Biochemist: Which surface of the target does this nanobody cover? The target is a DUF1840 domain-containing protein from Vibrio.

Its sequence is: MLVIFSCKNHASVIMFGDIAQEMIRMMGHSGTVPSAILSPNIPEALEKLKSALENEKIQYLNNIETHEEDEGSEQPVSIFIRAYPLLELLNSAAEGECDVMWDTL

The starting nanobody is: EVQLVESGGGLVQAGGSLRLSCAASGFTVSKLYMYWYRQAPGKQRVVVASIDPNGIIDYSNSVKGRFTISRDNAKNTVYLQMNSLKPEDTAVYYCARVKTGKGGADLHWGQGTQVTVSS

Predicted complex (target, then binder):
Amino acid sequence: MLVIFSCKNHASVIMFGDIAQEMIRMMGHSGTVPSAILSPNIPEALEKLKSALENEKIQYLNNIETHEEDEGSEQPVSIFIRAYPLLELLNSAAEGECDVMWDTL
Amino acid sequence: EVQLVESGGGLVQAGGSLRLSCAASGFTVSKLYMYWYRQAPGKQRVVVASIDPNGIIDYSNSVKGRFTISRDNAKNTVYLQMNSLKPEDTAVYYCARVKTGKGGADLHWGQGTQVTVSS
């Protein structure tokens, strides 16, 4: 399934449902779809996502010292790239004091 | 006017390969979210592959490692290379584009192309 993230002051962001739910949980939310984060709570959600992504980056760097890649698994670097548009949307929502909603597409 | 025209479907033996094409007009494929969906008989239409405006590619678990999405920006065309085909890949395959805006998205589908995989 696809998940779309929306707020009124930024272009919507779409990603695969598995990745979307992982990021929603990183924001401190249950992972429920559809759902929302109200504008007063966006700054905290944004910081939680940033912290969770940084922890993933640290784990990736520790694993790269073995020079092994798991077959069929996504690299932590690719999750940072996938997260970037969502981070931009959350930044925009925090600045504009807008709610962020998500639903299936 | 937005148009998406899929081609390249057909009948193929299990283990075989097909390459689908999605010729687009009325928009630029590199600027929008592009998807391949499929709909098996009696089932819901589901996404199998995506390429976003930044070139980020993703796949459903059922096709990962066997299918490859790509685009040719000069031809304004999106492809789906399907290898190691299985009977469960039998479906109508749809190309779709999504244009995102503030608070929403606008989805367009092609007509679809039939892929039939025989055992």
């Amino acid at each position: 399934m696809l998940v779309i993230f929306s707020c009124k002051n930024h272009a919507s962001v779409i990603m695969f449902g598995d990745i979307a739910q992982e990021m929603i949980r990183m924001m401190g939310h249950s992972g429920t779809v559809p759902s929302a984060i109200l504008s007063p709570n966006i700054p905290e959600a944004l910081e939680k996502l940033k912290s969770a992504l940084e922890n993933e980056k640290i784990q990736y760097l520790n694993n790269i010292e073995t020079h092994e890649e798991d077959e069929g698994s996504e690299q932590p670097v690719s999750i940072f790239i996938r997260a970037y548009p969502l981070l931009e949307l959350l930044n925009s929502a925090a600045e504009g004091e807008c709610d962020v909603m998500w639903d299936t597409l | 006017e937005v148009q998406l025209v899929e081609s390249g479907g057909g009948l193929v033996q299990a283990g075989g390969s097909l390459r689908l094409s999605c010729a687009a007009s009325g928009f630029t494929v590199s600027k929008l979210y592009m998807y391949w969906y499929r709909q098996a008989p009696g089932k819901q239409r589901v996404v199998v592959a995506s390429i976003d405006p930044n070139g980020i590619i993703d796949y459903s678990n059922s096709v990962k490692g066997r299918f490859t999405i790509s685009r040719d920006n000069a031809k304004n065309t999106v492809y789906l290379q399907m290898n190691s085909l299985k009977p469960e890949d039998t479906a109508v395959y749809y190309c779709a584009r999504v244009k995102t805006g503030k608070g929403g998205a606008d989805l367009h589908w092609g007509q679809g192309t039939q892929v039939t995989v025989s055992s």

Structural biologist: It covers the strands and loop near the target's N-terminus, a neighboring helix and the C-terminal residue. All structures and outcomes here are computed predictions, not measurements, and real binding may differ. Residues are numbered sequentially along each chain, not by an antibody scheme. Each trial alters the best design so far, called the template, and is compared with it.

Biochemist: What does p.Ala105Glu do in CDR3?

Structural biologist: It is disfavored by the calculation. The binder's Ala105 only grazes the target's Ile4, and with glutamate the nanobody has no reliable placement. A charge may be unwelcome beside that hydrophobic residue.

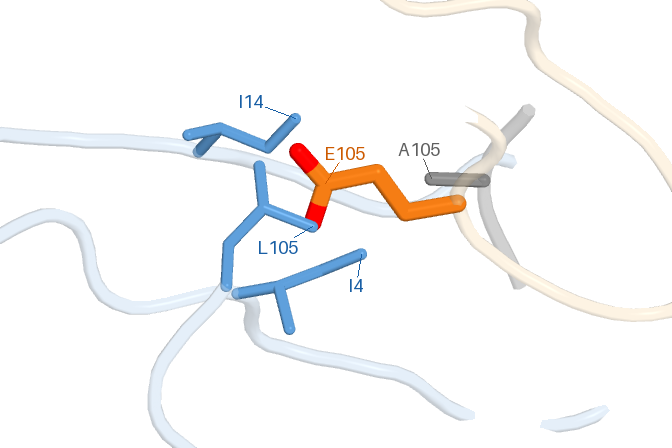
The p.Ala105Glu variant laid onto the template's pose, with the old side chain gray, the new one orange and target Ile4, Ile14 and Leu105 blue. Only one of the repeated predictions is pictured each time, with dashes for its possible hydrogen bonds; the text follows the consensus of the predictions, so the two can differ.

Biochemist: And p.Tyr33Gly, in CDR1?

Structural biologist: That comes out behind in the prediction. Tyr33 rests against the target's Ile14 and hydrogen-bonds to its backbone. Glycine has no side chain for either job, which may be why the pose becomes uncertain.

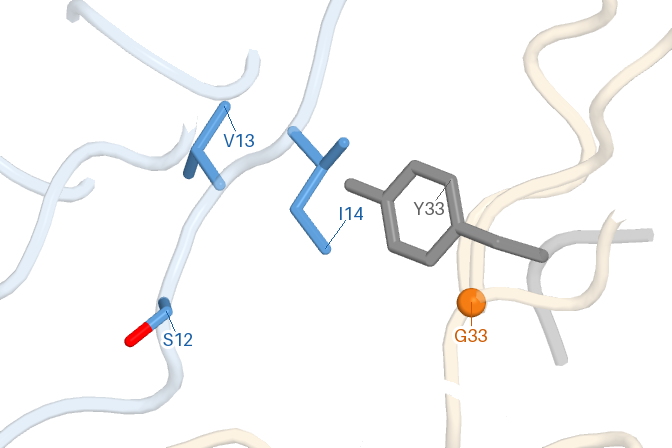
The p.Tyr33Gly site beside target Ser12, Val13 and Ile14.

Biochemist: How about p.Ala105Leu?

Structural biologist: The calculation disfavors it. Alanine's faint contact with target Ile4 gives way to a complex that cannot be placed with confidence, so hydrophobicity alone seems insufficient here.

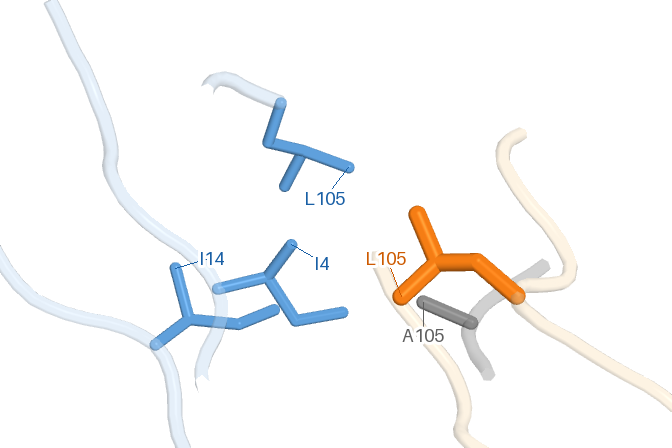
The p.Ala105Leu variant on the template's pose, with target Ile4, Ile14 and Leu105.

Biochemist: What happens with p.Tyr33Met/p.Asp58Ser?

Structural biologist: The pair falls behind. In the template, Tyr33 holds target Ile14, while Asp58 in CDR2 lies against target Phe16 and forms a salt bridge with Arg82. Methionine lacks the hydroxyl and serine the charge, but no dependable pose emerges, and the blame cannot be divided.

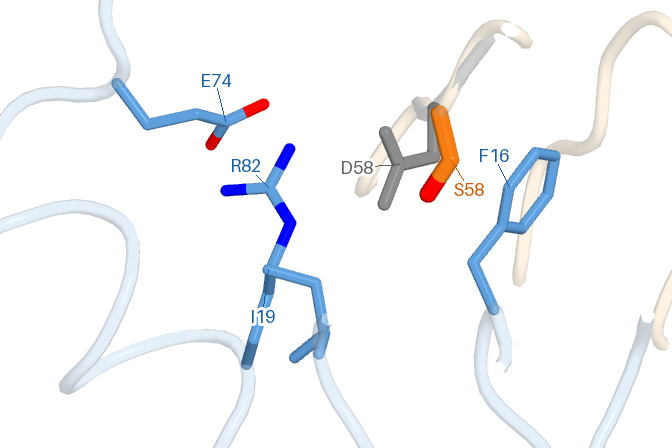
The p.Asp58Ser mutation on the template's pose, with target Phe16, Ile19, Glu74 and Arg82.

Biochemist: And with p.Asn54Tyr/p.Gly101Ile?

Structural biologist: This trial comes out ahead and becomes the template. In CDR2, Asn54 hardly reaches Pro85 on the target's helix, whereas tyrosine settles against it, as aromatic rings often do with proline. In CDR3, Ile101 keeps glycine's backbone hydrogen bonds to target Ser12. The proline contact is a plausible contributor, though neither mutation is tested alone.

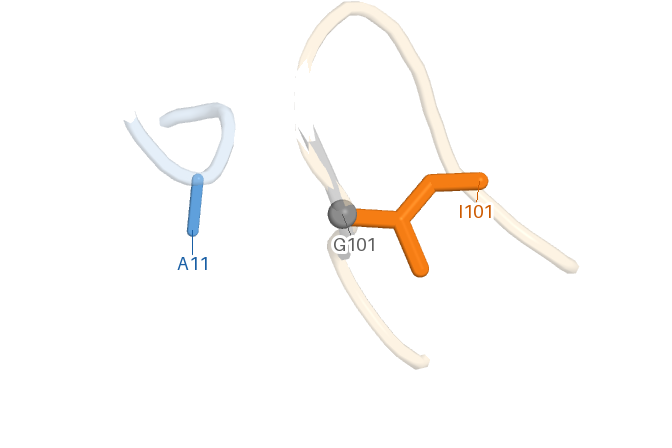
The p.Gly101Ile site with target Ala11.

Biochemist: How does p.Gly104Thr fare in CDR3?

Structural biologist: It is disfavored. Threonine retains glycine's backbone hydrogen bond to target Ser12, so the contacts do not explain the result. Perhaps the loop needs a backbone shape that glycine adopts more easily.

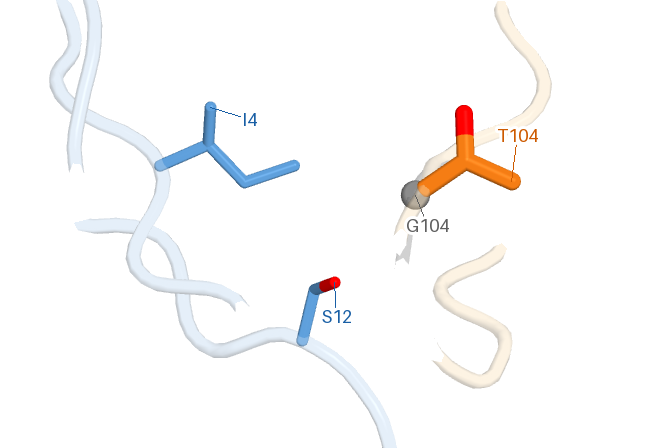
A close view of p.Gly104Thr with target Ile4 and Ser12.

Biochemist: What about p.Lys102Arg, in the same loop?

Structural biologist: Arginine comes out behind. In this template Lys102 lies along the target's Asn9 and His10, and arginine keeps both contacts while adding Lys8. Bringing two positive side chains together might carry a cost, but the contacts give no clear answer.

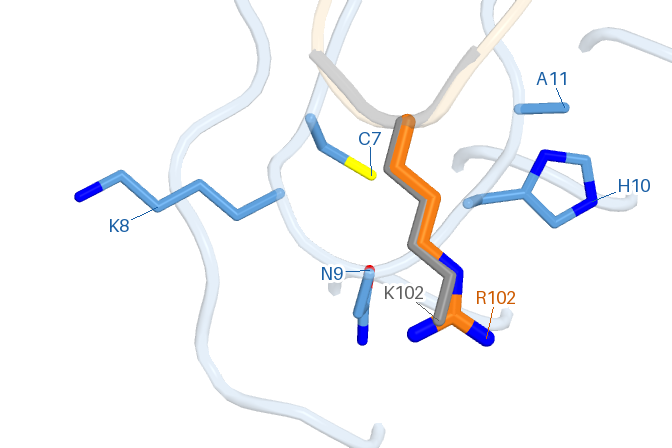
The p.Lys102Arg site beside the target loop from Cys7 to Ala11.

Biochemist: Where does p.Ile56Gln/p.Lys102Thr land?

Structural biologist: Behind the template. Ile56 in CDR2 leans on the target's Ile81 and Arg82, and glutamine keeps only Arg82. Thr102 trades target Asn9 and His10 for Lys8, and the binder's Val98 loses touch with target Leu105. Reduced hydrophobic contact could matter, although either mutation may be responsible.

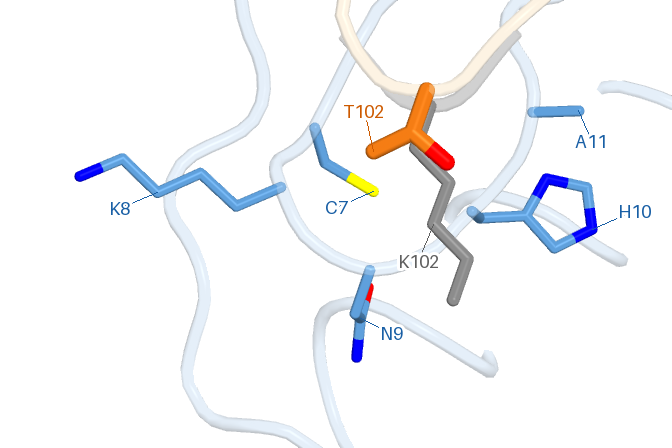
The p.Lys102Thr site with target Lys8, Asn9, His10 and their neighbors.

Biochemist: What is the outcome for p.Ser50Asn, in CDR2?

Structural biologist: The calculation disfavors it. Both residues sit against the target's Phe16, so no lost contact accounts for this. A larger polar group may simply fit less well beside the ring.

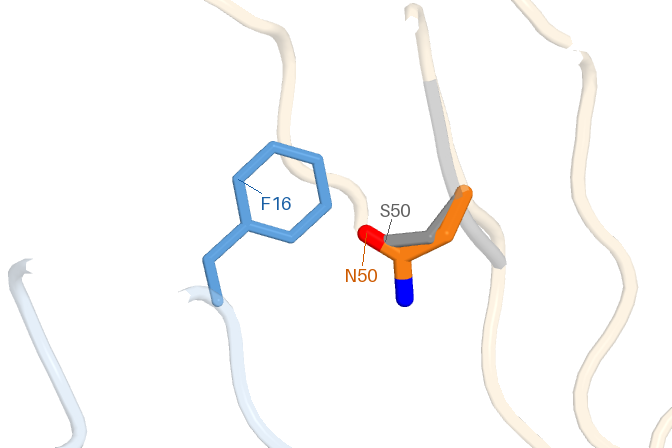
The p.Ser50Asn site next to target Phe16.

Biochemist: And for p.Asp58Gln/p.Ile101Tyr?

Structural biologist: That combination comes out behind in the prediction. Neutral Gln58 stays against target Phe16 but gives up the salt bridge to Arg82, while Tyr101 preserves the backbone bonds to target Ser12. Elsewhere, the binder's Tyr54 gains a hydrogen bond to target Glu88, and its Ile56 reaches target Pro85. The salt bridge may be worth more than those gains, but Tyr101 could also be costly.

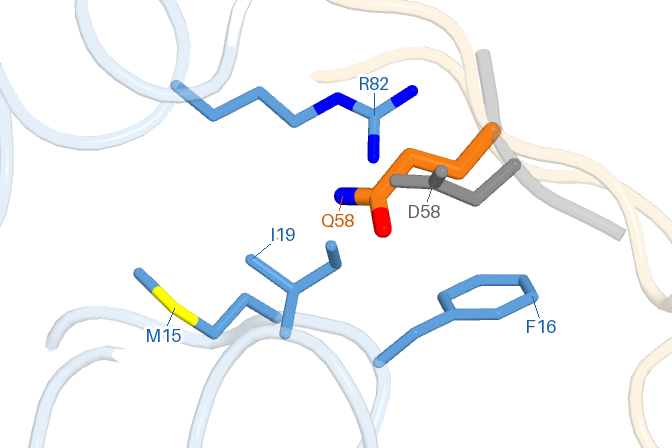
The p.Asp58Gln site among target Met15, Phe16, Ile19 and Arg82.

Biochemist: What of p.Asp58Gln/p.Thr100Tyr?

Structural biologist: It is strongly disfavored, and the nanobody has no trustworthy pose. The template's Thr100, in CDR3, nestles against target Ser12 and Ile14 and hydrogen-bonds to the Ser12 backbone. Tyrosine may be too bulky there, and the variant also lacks the charge that pairs with target Arg82.

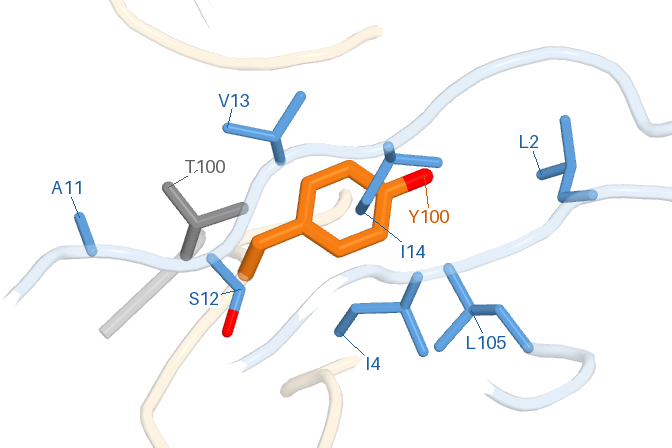
The p.Thr100Tyr mutation on the template's pose, with target residues including Ile4, Ser12 and Ile14.

Biochemist: How does p.Tyr33Ser/p.Tyr35Phe compare?

Structural biologist: It comes out far behind. These CDR1 tyrosines cover the target's Ile14 and Leu2, respectively, and the variant's placement is too uncertain to assign contacts. Serine probably cannot match the reach of Tyr33, consistent with the other replacements there, though the effect of Phe35 is not isolated.

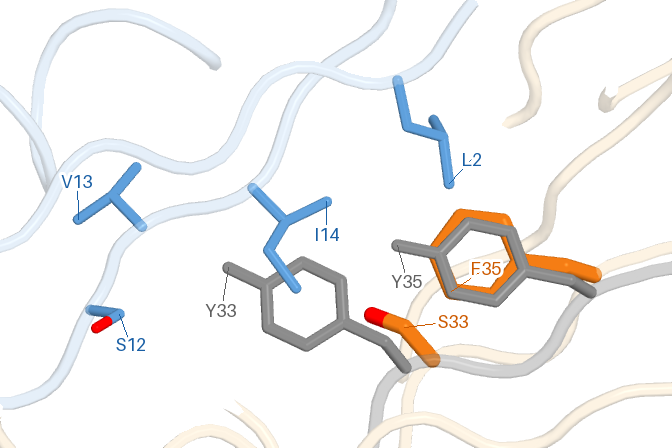
The p.Tyr33Ser/p.Tyr35Phe sites with target Leu2, Ser12, Val13 and Ile14.

Biochemist: What does p.Ala105Tyr do?

Structural biologist: It is favored by the calculation and carried forward. Alanine only brushes the target's Ile4 and Leu105, whereas tyrosine lies against both, although the binder's Val98 loses its contact with that leucine. A broad, flat ring may cover this hydrophobic patch in a way that glutamate and leucine, tried on the starting template, do not.

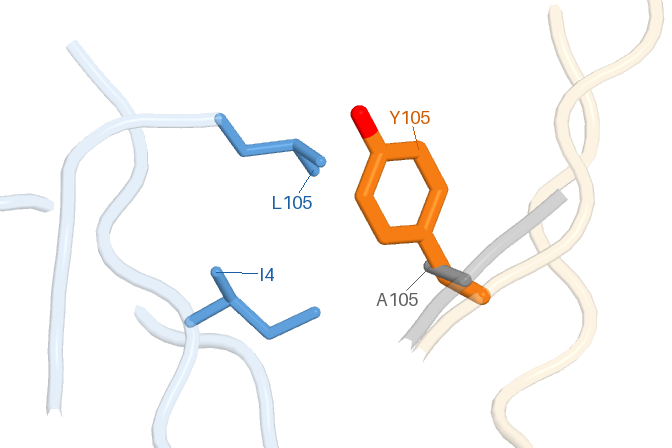
The p.Ala105Tyr site with target Ile4 and Leu105.

Biochemist: And p.Thr100Trp?

Structural biologist: Tryptophan falls far behind in the prediction. Threonine's hydrogen bond and close fit at target Ser12 and Ile14 give way to an unsettled pose. As a single mutation, it supports the inference that this position has little room for a large ring.

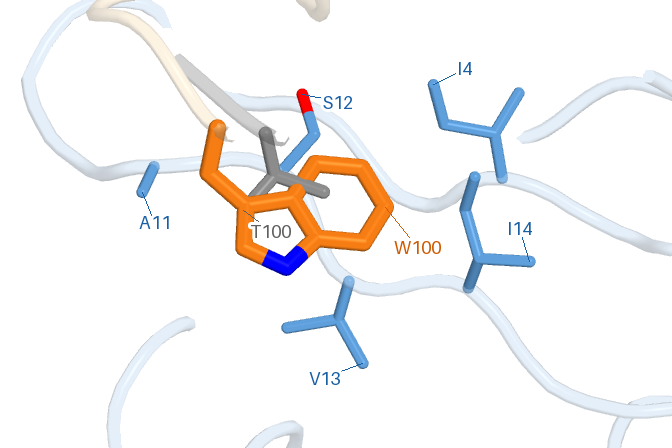
A close view of p.Thr100Trp with target Ile4 and Ala11 through Ile14.

Biochemist: How about p.Tyr59Met/p.Lys102Gln?

Structural biologist: The pair is disfavored. Position 59 in CDR2 only skims target Phe16 with either side chain, and Gln102 meets target Asn9 and His10 as lysine does. These contacts leave the difference unexplained.

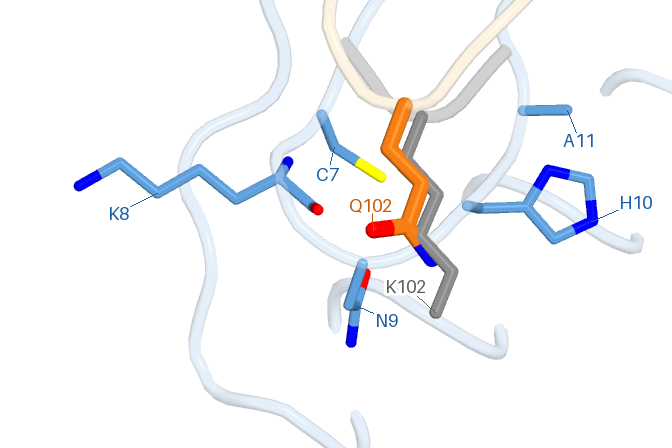
The p.Lys102Gln site alongside target Cys7 through Ala11.

Biochemist: What happens with p.Tyr105Pro?

Structural biologist: The calculation disfavors it heavily. The aromatic ring covering target Ile4 and Leu105 is gone, and no convincing pose remains. Proline also restricts the backbone, which might distort CDR3.

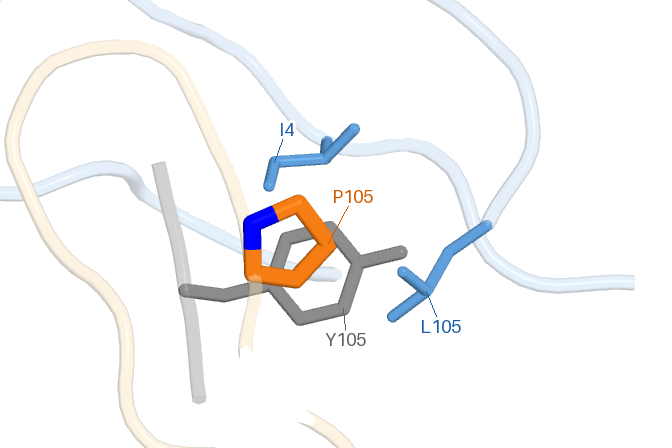
The p.Tyr105Pro site with target Ile4 and Leu105.

Biochemist: And with p.Gly104Leu?

Structural biologist: Leucine comes out behind. Glycine's backbone hydrogen bond to target Ser12 dwindles to a glancing contact, and the binder's Ile101 loses its backbone-to-backbone bond with that serine. Together with the threonine trial, this suggests the loop sits best without a side chain here.

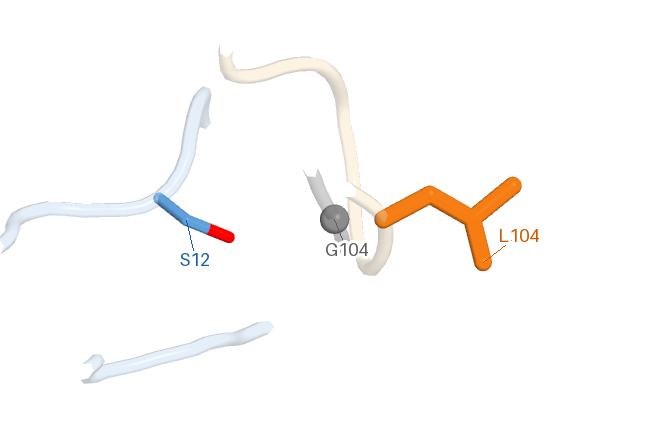
The p.Gly104Leu site beside target Ser12.

Biochemist: How does p.Asp52Thr/p.Ile101Leu fare?

Structural biologist: It comes out ahead in the prediction and becomes the template. Position 52 in CDR2 makes no consistent target contact before or after, and Leu101 keeps the same backbone bonds to target Ser12. The contacts reveal neither the reason nor which mutation matters.

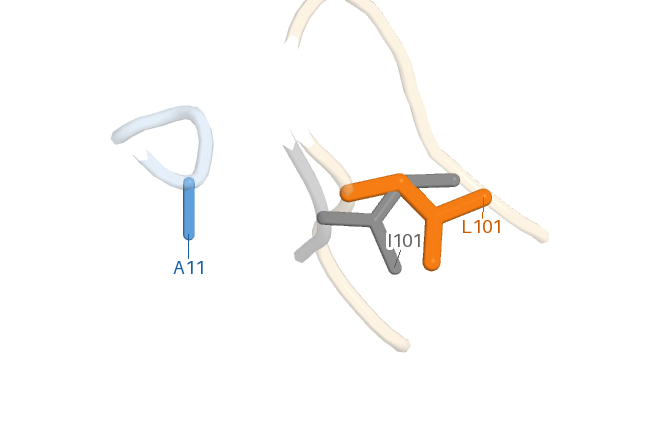
The p.Ile101Leu site with target Ala11.

Biochemist: Which design ranks highest overall?

Structural biologist: The one carrying p.Asp52Thr/p.Asn54Tyr/p.Gly101Leu/p.Ala105Tyr. It comes out far ahead of the start, and its interface is predicted with moderate confidence.

Its sequence is: EVQLVESGGGLVQAGGSLRLSCAASGFTVSKLYMYWYRQAPGKQRVVVASITPYGIIDYSNSVKGRFTISRDNAKNTVYLQMNSLKPEDTAVYYCARVKTLKGGYDLHWGQGTQVTVSS

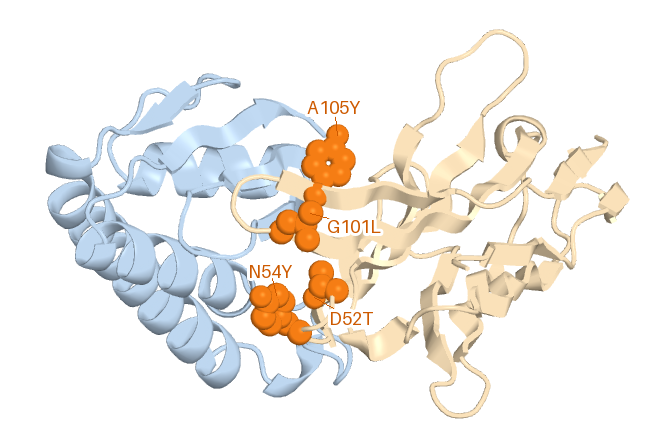
The whole final complex, with the target pale blue, the binder pale orange and side chains that differ from the start as orange spheres.

Biochemist: So what does this target want from a binder?

Structural biologist: The predictions favor a CDR3 that hydrogen-bonds through its backbone to the target's loop, with positions 101 and 104 engaging Ser12 and Gly103 engaging Cys7. Among the residues tried, they prefer a small threonine at 100, lysine at 102 and glycine at 104.

Around that loop, they favor aromatic rings on hydrophobic surface: binder Tyr33 on target Ile14 and Tyr105 on target Ile4 and Leu105. With support only from paired mutations, they also favor Tyr35 on target Leu2, Tyr54 on target Pro85, hydrophobic Ile56 on target Ile81 and acidic Asp58 opposite target Arg82.

The binder changes to avoid, according to the predictions, are large rings at 100, side chains at 104, asparagine for the small Ser50, glutamate, leucine or proline at 105, loss of the Tyr33 ring and probably loss of the charge at 58.